# Reshaping an antibody Fv against an FeS cluster biogenesis protein

The antibody covers a patch made mostly of loop, with parts of a helix and a strand alongside, on an FeS cluster biogenesis domain-containing protein from Lactobacillales. All structures and outcomes here are computed, and none is measured.

Target sequence: MNITFTDQAIERLQRYELSSKKMLLDFDDGVGPFSAVGSCSLDGDYRLILVKEDLDTPDYNEKITSNLGDVFIKDHTAVQFDDEMEVRFNPRYFTMPLVSPKRVLTDNLEVLDLSKTDLNSQIDRAHDC

Starting Fv: VH: DVHLQESGPGLVKPSQSLSLTCYVTGYSITSGYYWTWIRQFPGNKLEWMGYISSSGIIYYNPSLKNRISITRDTSKNQFFLKLNSVTAEDTASYYCAADSDYYDYYFEYWGQGTTLTVSS VL: QIVLTQSPAIMSASPGEKVTLTCSASSTVNSDYLYWYQQKPGSSPKLWIYSASKLASGVPARFSGSGSGTSYSLTISSLEAEDGASYFCHQVYGPQDTFGGGTKLEIK

A model of the two together, with the target as the first chain:
């Protein structure tokens, strides 16, 4: 399983300083520490979650190869992804579609940067959306 | 293979509305692309007018926003342009066109164009 | 809104000459979504160059594109009679697309 970020997607992601962070490709199925922190967005179940490099994330137990380094998923959500995926840039809406040769997984891969957040306190607040 | 064809009245009087139909064959207008209207004035200048996306999202050129309406009929695989309160400055060749909403954003498919003249 | 300006509106050149057409933007555009179209009389525009510099399928190698930021060009290294056409630049940035006014290239 592989994910490629296009040059245009990489340019958009520069603001997040990814080289210092762990990347989690998330399908929000209600399981794991970030379901309570989950996006209030109605645009899809797919997210790119950024955490501190040294944060222990045992639920994200499967590694995906990428051109930006290691990306981790929850292994039981692997069926929600495809073997070859691409994160693109939509210049009309300034969004990042996640696509494969088979389908569009989401029109916008939302970025949730939790690398500077106290995650213990965030769990208590996510349900307020 | 996507094919687009414009149809319209050819001549419209000032202050009336123009209405154009784009007939789409070889692809469903709900499956992909931005279904777009583009016009070309005498003297060759092109103007992007607006679109309706495969998901039904509509966006208009701000210069036309108060006069333009783009709609579709998914059961007939057609999309439409209505431009209200026309003047001689709206005399142009009108194209329907399609570009990708996920892959490539250039206009890959064009109709042949239909000339619309606004004259008394 | 971004305005694309192509000058001159009409250009004449002889076969074998090098020709450069310009497209200037009112503000910085993304070169990945900067396109050129060729249009012959009586026909619809046809994609010619995409992502500022990449040739569309079937476009002769004598054509090239270049540029960044606000300044883009289409170059024909050695003009041929069949290259007489109108050329338009096009950009996508935000929900509104824009086209240049075009340059009509006439063969002497």
């Amino acid at each position: 399983m592989n994910i490629t970020f296009t040059d245009q997607a990489i340019e958009r992601l520069q603001r997040y300083e990814l080289s210092s962070k762990k990347m989690l490709l998330d399908f929000d199925d209600g399981v794991g520490p970030f379901s309570a922190v989950g996006s209030c967005s109605l645009d899809g179940d797919y997210r790119l979650i950024l955490v501190k490099e040294d944060l222990d994330t045992p639920d994200y137990n499967e590694k995906i190869t990428s051109n930006l380094g290691d990306v981790f998923i929850k292994d039981h959500t692997a069926v929600q992804f495809d073997d070859e995926m691409e994160v693109r840039f939509n210049p009309r809406y300034f969004t990042m579609p996640l696509v494969s040769p088979k389908r569009v997984l989401t029109d916008n891969l939302e970025v949730l940067d939790l690398s500077k957040t106290d995650l213990n306190s965030q769990i208590d607040r996510a349900h307020d959306c | 293979d996507v094919h687009l064809q414009e149809s319209g009245p050819g001549l419209v009087k000032p202050s009336q509305s123009l209405s154009l139909t784009c007939y789409v064959t070889g692809y469903s207008i709900t499956s992909g692309y931005y279904w777009t209207w583009i016009r070309q004035f005498p003297g060759n200048k092109l103007e992007w007018m607006g679109y309706i996306s495969s998901s039904g999202i509509i966006y208009y050129n701000p210069s036309l926003k108060n006069r333009i309406s783009i709609t579709r009929d998914t059961s007939k695989n057609q999309f439409f342009l209505k431009l209200n309160s026309v003047t001689a400055e709206d005399t142009a060749s009108y194209y329907c066109a399609a570009d990708s909403d996920y892959y490539d954003y250039y206009f890959e498919y064009w109709g042949q164009g239909t000339t619309l003249t606004v004259s008394s | 809104q971004i305005v694309l300006t192509q000058s001159p509106a009409i250009m004449s050149a002889s076969p074998g000459e090098k020709v450069t057409l310009t497209c200037s933007a009112s503000s910085t555009v993304n070169s990945d979504y900067l396109y050129w179209y060729q249009q012959k009389p009586g026909s619809s525009p046809k994609l010619w160059i995409y992502s500022a510099s990449k040739l569309a399928s079937g476009v002769p190698a004598r054509f090239s594109g270049s540029g960044s930021g606000t300044s883009y060009s289409l170059t024909i290294s050695s003009l041929e009679a069949e290259d007489g056409a109108s050329y338009f630049c096009h950009q996508v940035y935000g929900p509104q697309d824009t086209f240049g006014g075009g340059t009509k290239l006439e063969i002497k």

Numbering runs sequentially along each chain. Binder residues are marked VH or VL, and unmarked residues belong to the target. Each design makes its swaps in the current lead, initially the starting Fv, and is compared with it.

## 1. What happens with VH p.Tyr34Trp/p.Ile57Val/p.Tyr102Gly?

The design scores below the current lead and is set aside. It has no reliable pose, so only the old contacts offer clues. VH Tyr34 in CDR-H1 rests against Arg92 and Tyr93, which VH Ile57 only grazes. VH Tyr102 in CDR-H3 lies against Pro97, Val104 and Asp107 and hydrogen-bonds to Asp107 and, through backbone, Arg88. Glycine removes that side chain, while tryptophan may crowd its neighbours.

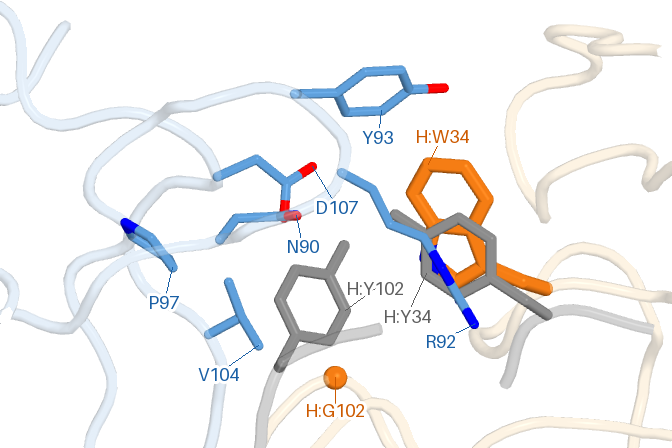
VH p.Tyr102Gly and p.Tyr34Trp are shown with old side chains gray, new ones orange, and target residues, including Arg92, Tyr93 and Asp107, blue. Here and below, any dashes link polar atoms that lie close in one sampled model; some don't hold up in repeat predictions, and the text doesn't count them.

## 2. How does VH p.Tyr51His/p.Tyr105Ser with VL p.Asp32Gly fare?

It scores about level, and the current lead stays. VH His51 in CDR-H2 keeps the hydrogen bond to Tyr93 but stops packing on Arg92. VH Ser105 gives up tyrosine's packing on Asn90 and Pro91, and VL Gly32 hardly reaches Gln8. New contacts may compensate, including a salt bridge from VH Asp104 to Arg88.

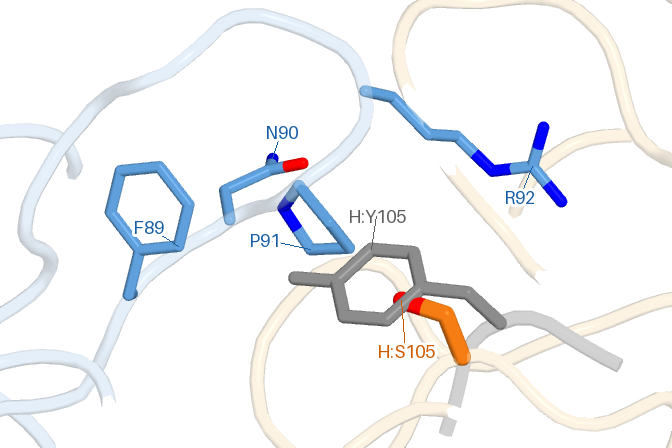
VH p.Tyr105Ser appears beside Asn90, Pro91 and Arg92.

## 3. What comes of VH p.Asp99Glu/p.Tyr102Ser with VL p.Asp32Asn?

This design scores above the current lead and replaces it. The longer VH Glu99 keeps the salt bridge to Arg92. VH Ser102 sheds tyrosine's packing but hydrogen-bonds to Arg88, while VH Tyr103 gains contacts with Thr6 and Glu86. In CDR-L1, neutral VL Asn32 trades packing on Gln8 for a hydrogen bond to Glu11. These gains seem to outweigh losses elsewhere, including the VL Tyr33 bond to the Phe89 backbone.

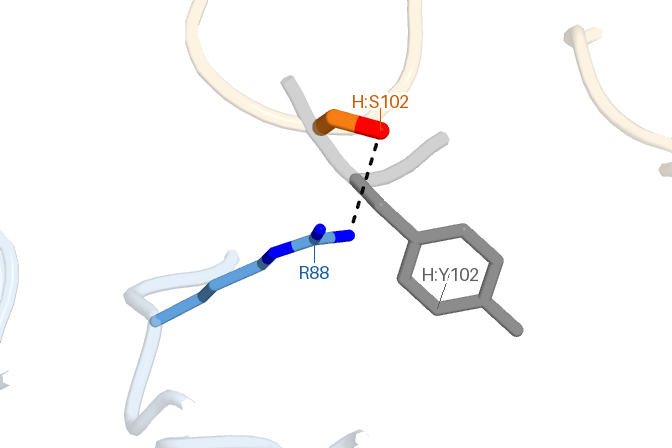
VH p.Tyr102Ser is shown near Arg88, with the old binder laid onto the new pose.

## 4. Where does VH p.Glu99Pro/p.Tyr105Asn with VL p.Asn32Asp land?

It lands far below the current lead, with no dependable pose. Proline cannot replace the VH Glu99 salt bridge to Arg92, VH Asn105 offers Pro91 no ring, and VL Asp32 returns an acid to the neighbourhood of Glu11. Any of these could contribute.

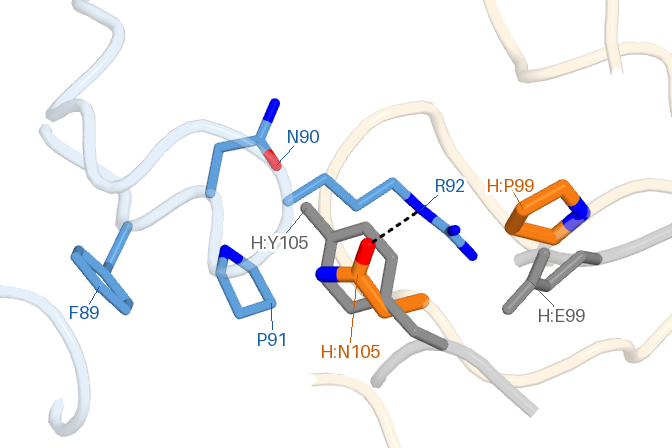
VH p.Tyr105Asn and p.Glu99Pro appear with Asn90, Pro91 and Arg92.

## 5. What about VH p.Ile57Asp/p.Ser100Asp with VL p.Tyr93His?

Scoring above the current lead, this design takes over with all its swaps. VL His93 in CDR-L3 sits against Phe94 as tyrosine did, and VL Val92 regains packing on Pro91. Neither new VH aspartate touches the target steadily, so the contacts explain little of the gain.

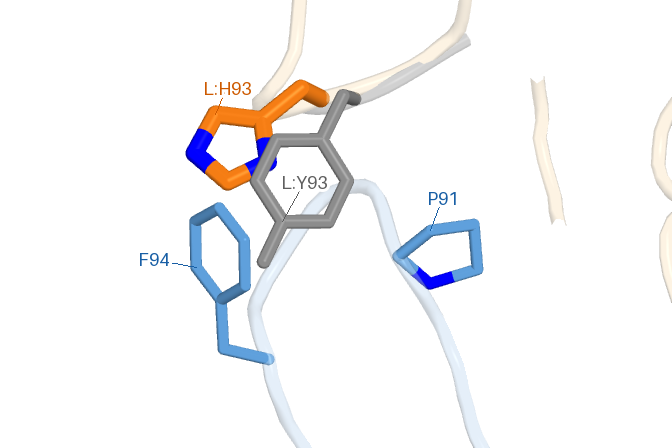
VL p.Tyr93His is drawn with Pro91 and Phe94.

## 6. What follows from VH p.Glu99Met/p.Ser102Tyr with VL p.His93Tyr?

The design scores far below the current lead, and its placement is uncertain. The tyrosines, replacing residues that contact Arg88 and Phe94, both belong to the starting Fv. That casts suspicion on VH Met99, which has no charge to pair with Arg92.

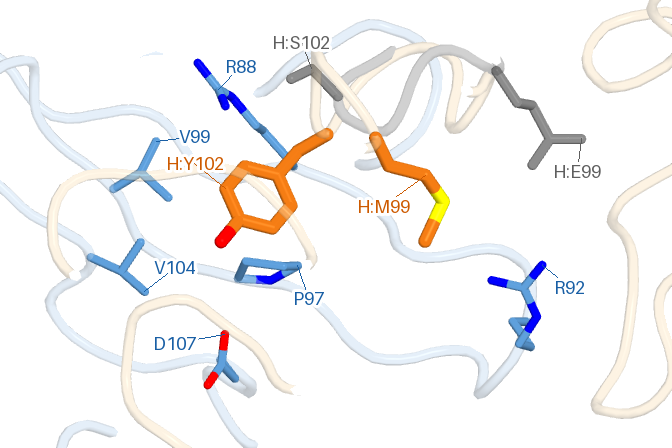
VH p.Ser102Tyr and p.Glu99Met are shown with target residues including Arg88 and Arg92.

## 7. How does VH p.Tyr105Val with VL p.Val92Leu/p.Pro95Trp compare?

It falls far below the current lead and yields no trustworthy pose. VH Tyr105 and VL Val92 both touch Pro91 in the lead, where VL Pro95 makes a backbone hydrogen bond with Arg92. Bulkier residues and the loss of a rigid proline may distort CDR-L3.

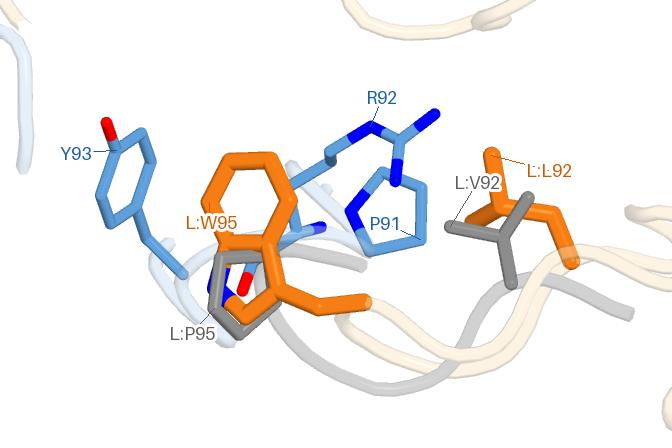
VL p.Val92Leu and p.Pro95Trp appear beside Pro91, Arg92 and Tyr93.

## 8. What does VH p.Tyr34Phe/p.Asp104Asn/p.Tyr105Arg do?

It scores far below the current lead, without a settled pose. VH Phe34 keeps the ring that meets Arg92 but lacks the hydroxyl, and VH Asn104 neutralizes a residue that only brushes Gln8. VH Arg105 replaces the ring on Asn90 and Pro91 with a positive charge, plausibly unwelcome near Arg92.

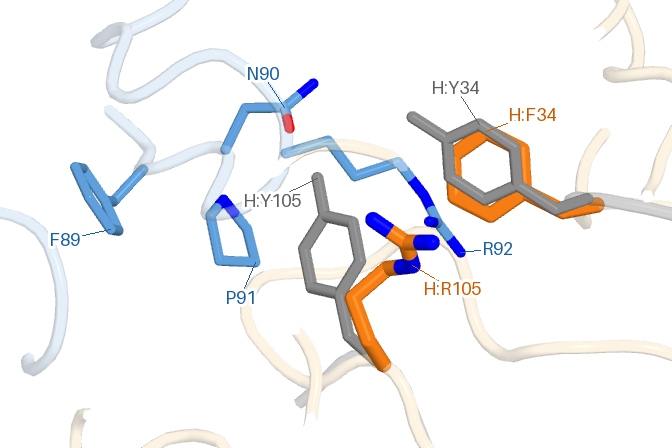
VH p.Tyr105Arg and p.Tyr34Phe are shown near Asn90, Pro91 and Arg92, with the variant laid onto the earlier pose.

## 9. What is the effect of VL p.Asn32Asp/p.His93Tyr/p.Gln96Ile?

The result is far below the current lead. VL Asp32 contacts Gln8, but it loses asparagine's hydrogen bond to Glu11 and puts a like charge close to that residue. VL Tyr93 still packs on Phe94, and VL Ile96 skims Arg92 as glutamine did. Repulsion is the likeliest explanation, though this design does not isolate it.

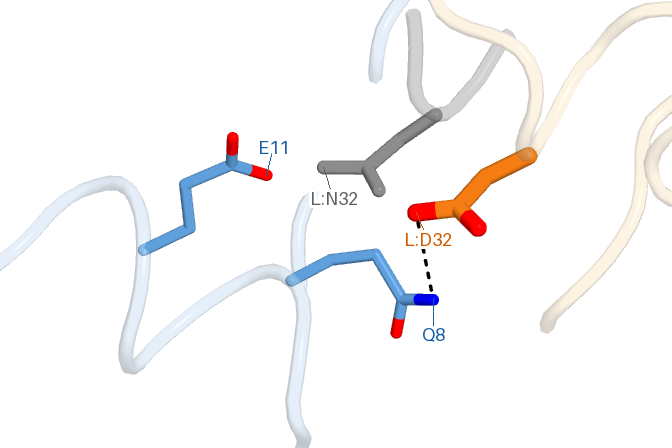
VL p.Asn32Asp is drawn with Gln8 and Glu11.

## 10. How does VH p.Tyr51Glu with VL p.His93Leu/p.Gly94Met turn out?

This one scores far below the current lead and cannot be placed reliably. The swaps remove the VH ring that meets Arg92 and Tyr93 and the VL ring on Phe94. VL Gly94 hydrogen-bonds backbone to backbone with Pro91, a close approach that may leave no room for methionine.

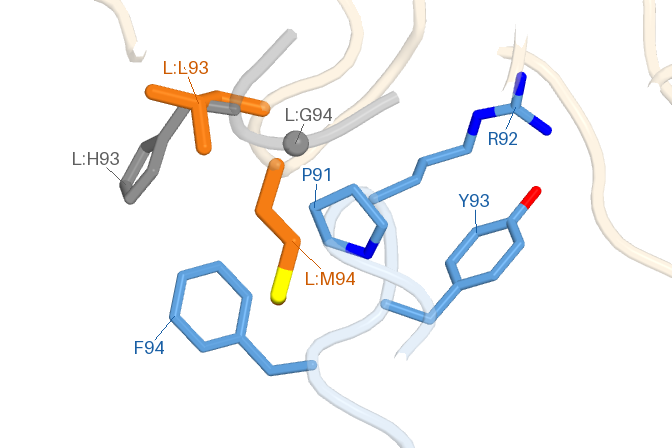
VL p.Gly94Met and p.His93Leu appear with Pro91, Arg92, Tyr93 and Phe94.

## 11. What results from VH p.Glu99Met/p.Ser102Tyr with VL p.Asn32Asp?

The design ends far below the current lead, its pose unresolved. It shares its VH swaps with design 6 but keeps VL His93, which is evidently not enough to rescue it. The lost charge opposite Arg92 and the added acid near Glu11 are both suspects.

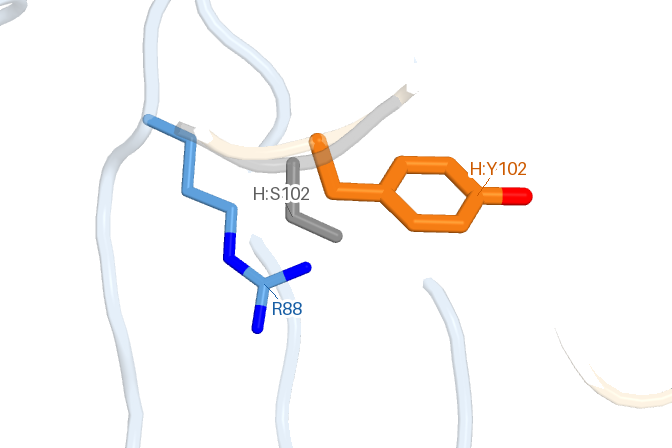
VH p.Ser102Tyr is shown near Arg88, with the variant laid onto the earlier pose.

## 12. Where does VH p.Tyr105Asn with VL p.Asn32Asp/p.Asp97Ser stand?

It stands far below the current lead, lacking a credible pose. VL Asp97 forms CDR-L3's salt bridge to Arg92, which serine cannot make. The other swaps disturb contacts with Asn90, Pro91 and Glu11, so the blame cannot be apportioned.

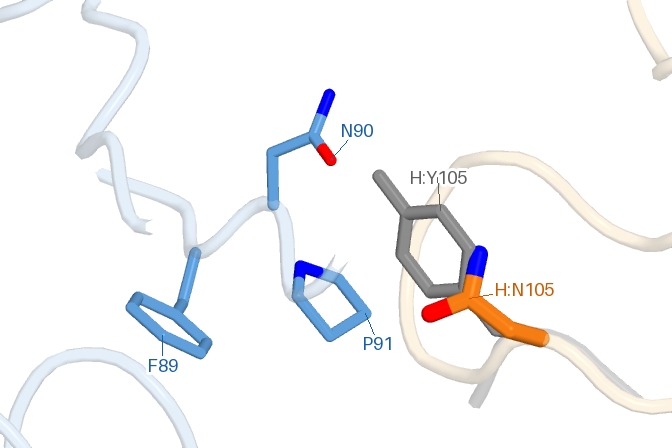
VH p.Tyr105Asn appears with Phe89, Asn90 and Pro91, with the variant laid onto the earlier pose.

## 13. What happens with VH p.Tyr51Phe and VL p.Asn30His/p.Asn32His?

The design scores above the current lead and succeeds it. VH Phe51 still packs on Arg92, while giving up the hydrogen bond to Tyr93. VL His30 packs against Glu11 and hydrogen-bonds to it, where asparagine barely reached. VL His32 leaves Glu11 to rest on Gln8. Fuller coverage of the helix, with no added negative charge, may account for the gain.

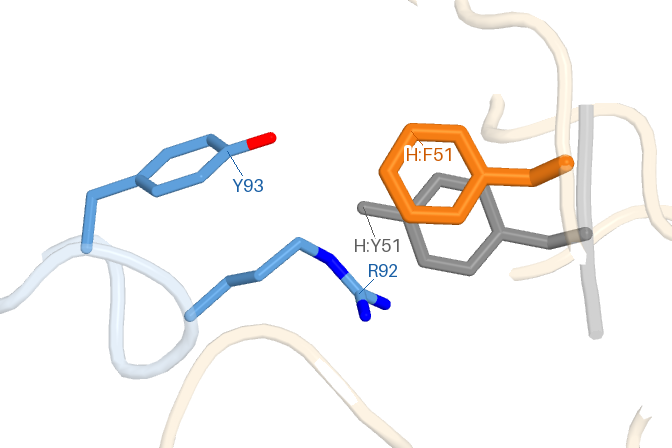
VH p.Tyr51Phe is drawn beside Arg92 and Tyr93.

## 14. How does VH p.Glu99Gln/p.Tyr105Met with VL p.Gly94Leu do?

It scores far below the current lead, and no firm pose emerges. VH Gln99 keeps glutamate's shape without the charge that pairs with Arg92. VH Met105 removes the ring over Asn90 and Pro91, and VL Leu94 may obstruct the backbone bond to Pro91.

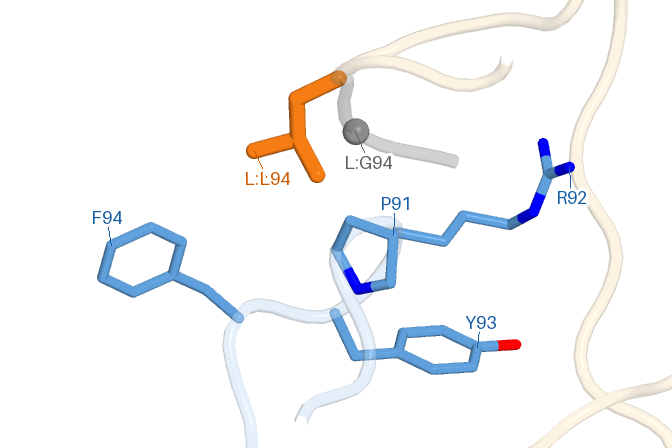
VL p.Gly94Leu appears with Pro91, Arg92, Tyr93 and Phe94.

## 15. What comes of VH p.Tyr34Leu/p.Tyr105Lys with VL p.Asp97Asn?

The score drops far below the current lead's, and the pose is doubtful. In the lead, VH Tyr34 hydrogen-bonds to Asn90 and packs on Arg92, but leucine has neither hydroxyl nor ring. VH Lys105 adds positive charge as VL Asn97 removes a salt-bridging acid, probably a poor match for Arg92.

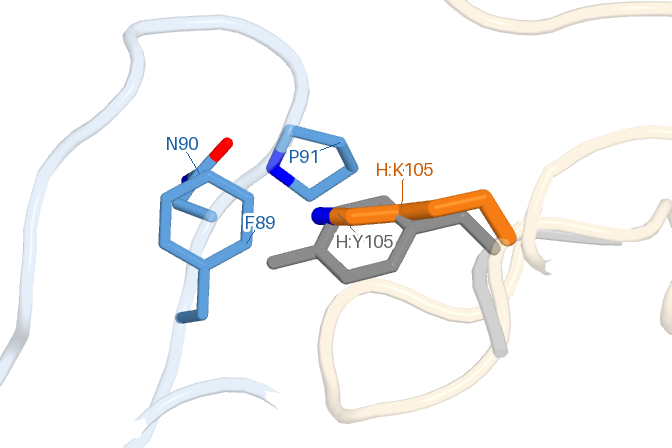
VH p.Tyr105Lys is shown near Phe89, Asn90 and Pro91, with the variant laid onto the earlier pose.

## 16. What about VH p.Ser102Val with VL p.His32Asp/p.His93Val?

This design scores far below the current lead and has no convincing pose. VH Val102 lacks serine's hydroxyl for bonding to Arg88. VL Asp32 replaces the ring on Gln8 with an acid that may repel Glu11, and VL Val93 offers Phe94 less surface.

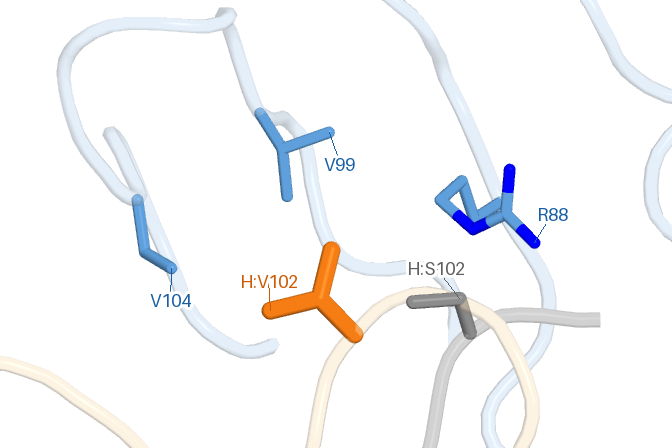
VH p.Ser102Val is drawn with Arg88, Val99 and Val104.

## 17. How does VH p.Tyr34His/p.Ser102Leu/p.Tyr105Phe fare?

It scores far below the current lead. VH His34 loses the bond to Asn90 and only grazes Arg92, VH Leu102 scarcely meets Arg88, and VH Phe105 keeps Pro91 but not Asn90. Hydrogen bonds from VH Tyr103 to Arg88 and VL Pro95 to Arg92 also vanish. The loss of polar contacts along the target loop probably explains the drop.

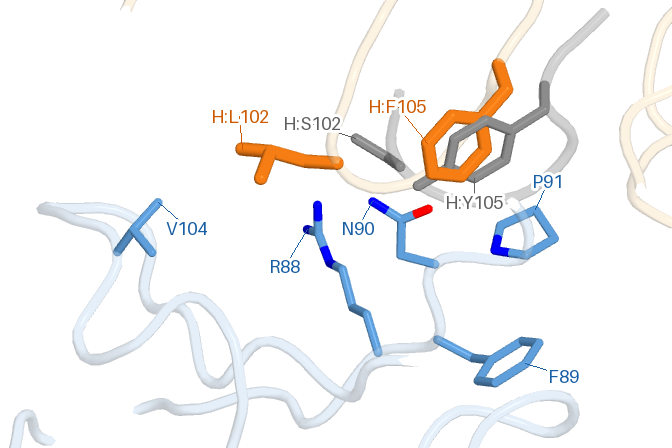
VH p.Tyr105Phe and p.Ser102Leu appear with target residues including Arg88, Asn90 and Pro91.

## What does this target want from a binder?

Design 13 is the best overall, scoring far above the starting Fv with a confidently predicted interface. It carries VH p.Tyr51Phe/p.Ile57Asp/p.Asp99Glu/p.Ser100Asp/p.Tyr102Ser and VL p.Asn30His/p.Asp32His/p.Tyr93His.

Final Fv: VH: DVHLQESGPGLVKPSQSLSLTCYVTGYSITSGYYWTWIRQFPGNKLEWMGFISSSGDIYYNPSLKNRISITRDTSKNQFFLKLNSVTAEDTASYYCAAEDDSYDYYFEYWGQGTTLTVSS VL: QIVLTQSPAIMSASPGEKVTLTCSASSTVHSHYLYWYQQKPGSSPKLWIYSASKLASGVPARFSGSGSGTSYSLTISSLEAEDGASYFCHQVHGPQDTFGGGTKLEIK

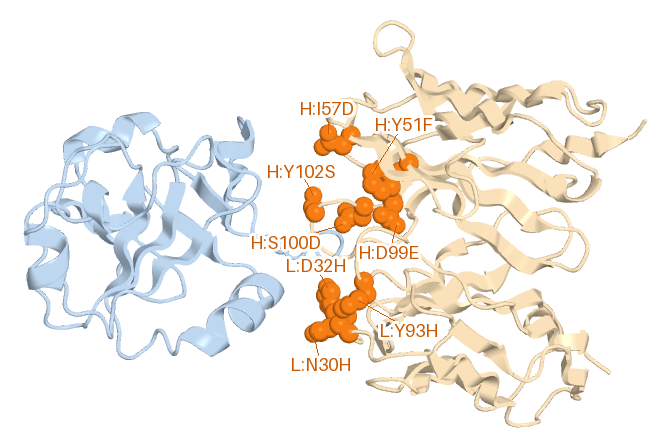
The final complex shows the target in pale blue, the binder in pale orange, and side chains that differ from the start as orange spheres.

Because swaps always come in groups, these preferences are inferred. The predictions favor holding Arg92 with acids at VH 99 and VL 97 and rings at VH 34 and VH 51, preferably tyrosine at VH 34 to reach Asn90. Every design that removes either acid scores far below its lead.

Around Pro91, they favor VL Tyr33, Val92, Gly94 and Pro95, along with VH Tyr105, although serine there is tolerated in one combination. Phe94 suits a ring at VL 93, with histidine in the best design. At Arg88, they favor a small hydrogen-bonding residue at VH 102 beside VH Tyr103, which also reaches Thr6 and Glu86. Facing Gln8 and Glu11, they favor polar, non-acidic residues such as histidine at VL 30 and VL 32.

The predictions argue against an acid at VL 32, bulk at VL 94, a purely hydrophobic side chain at VH 102, and positive charge at VH 105.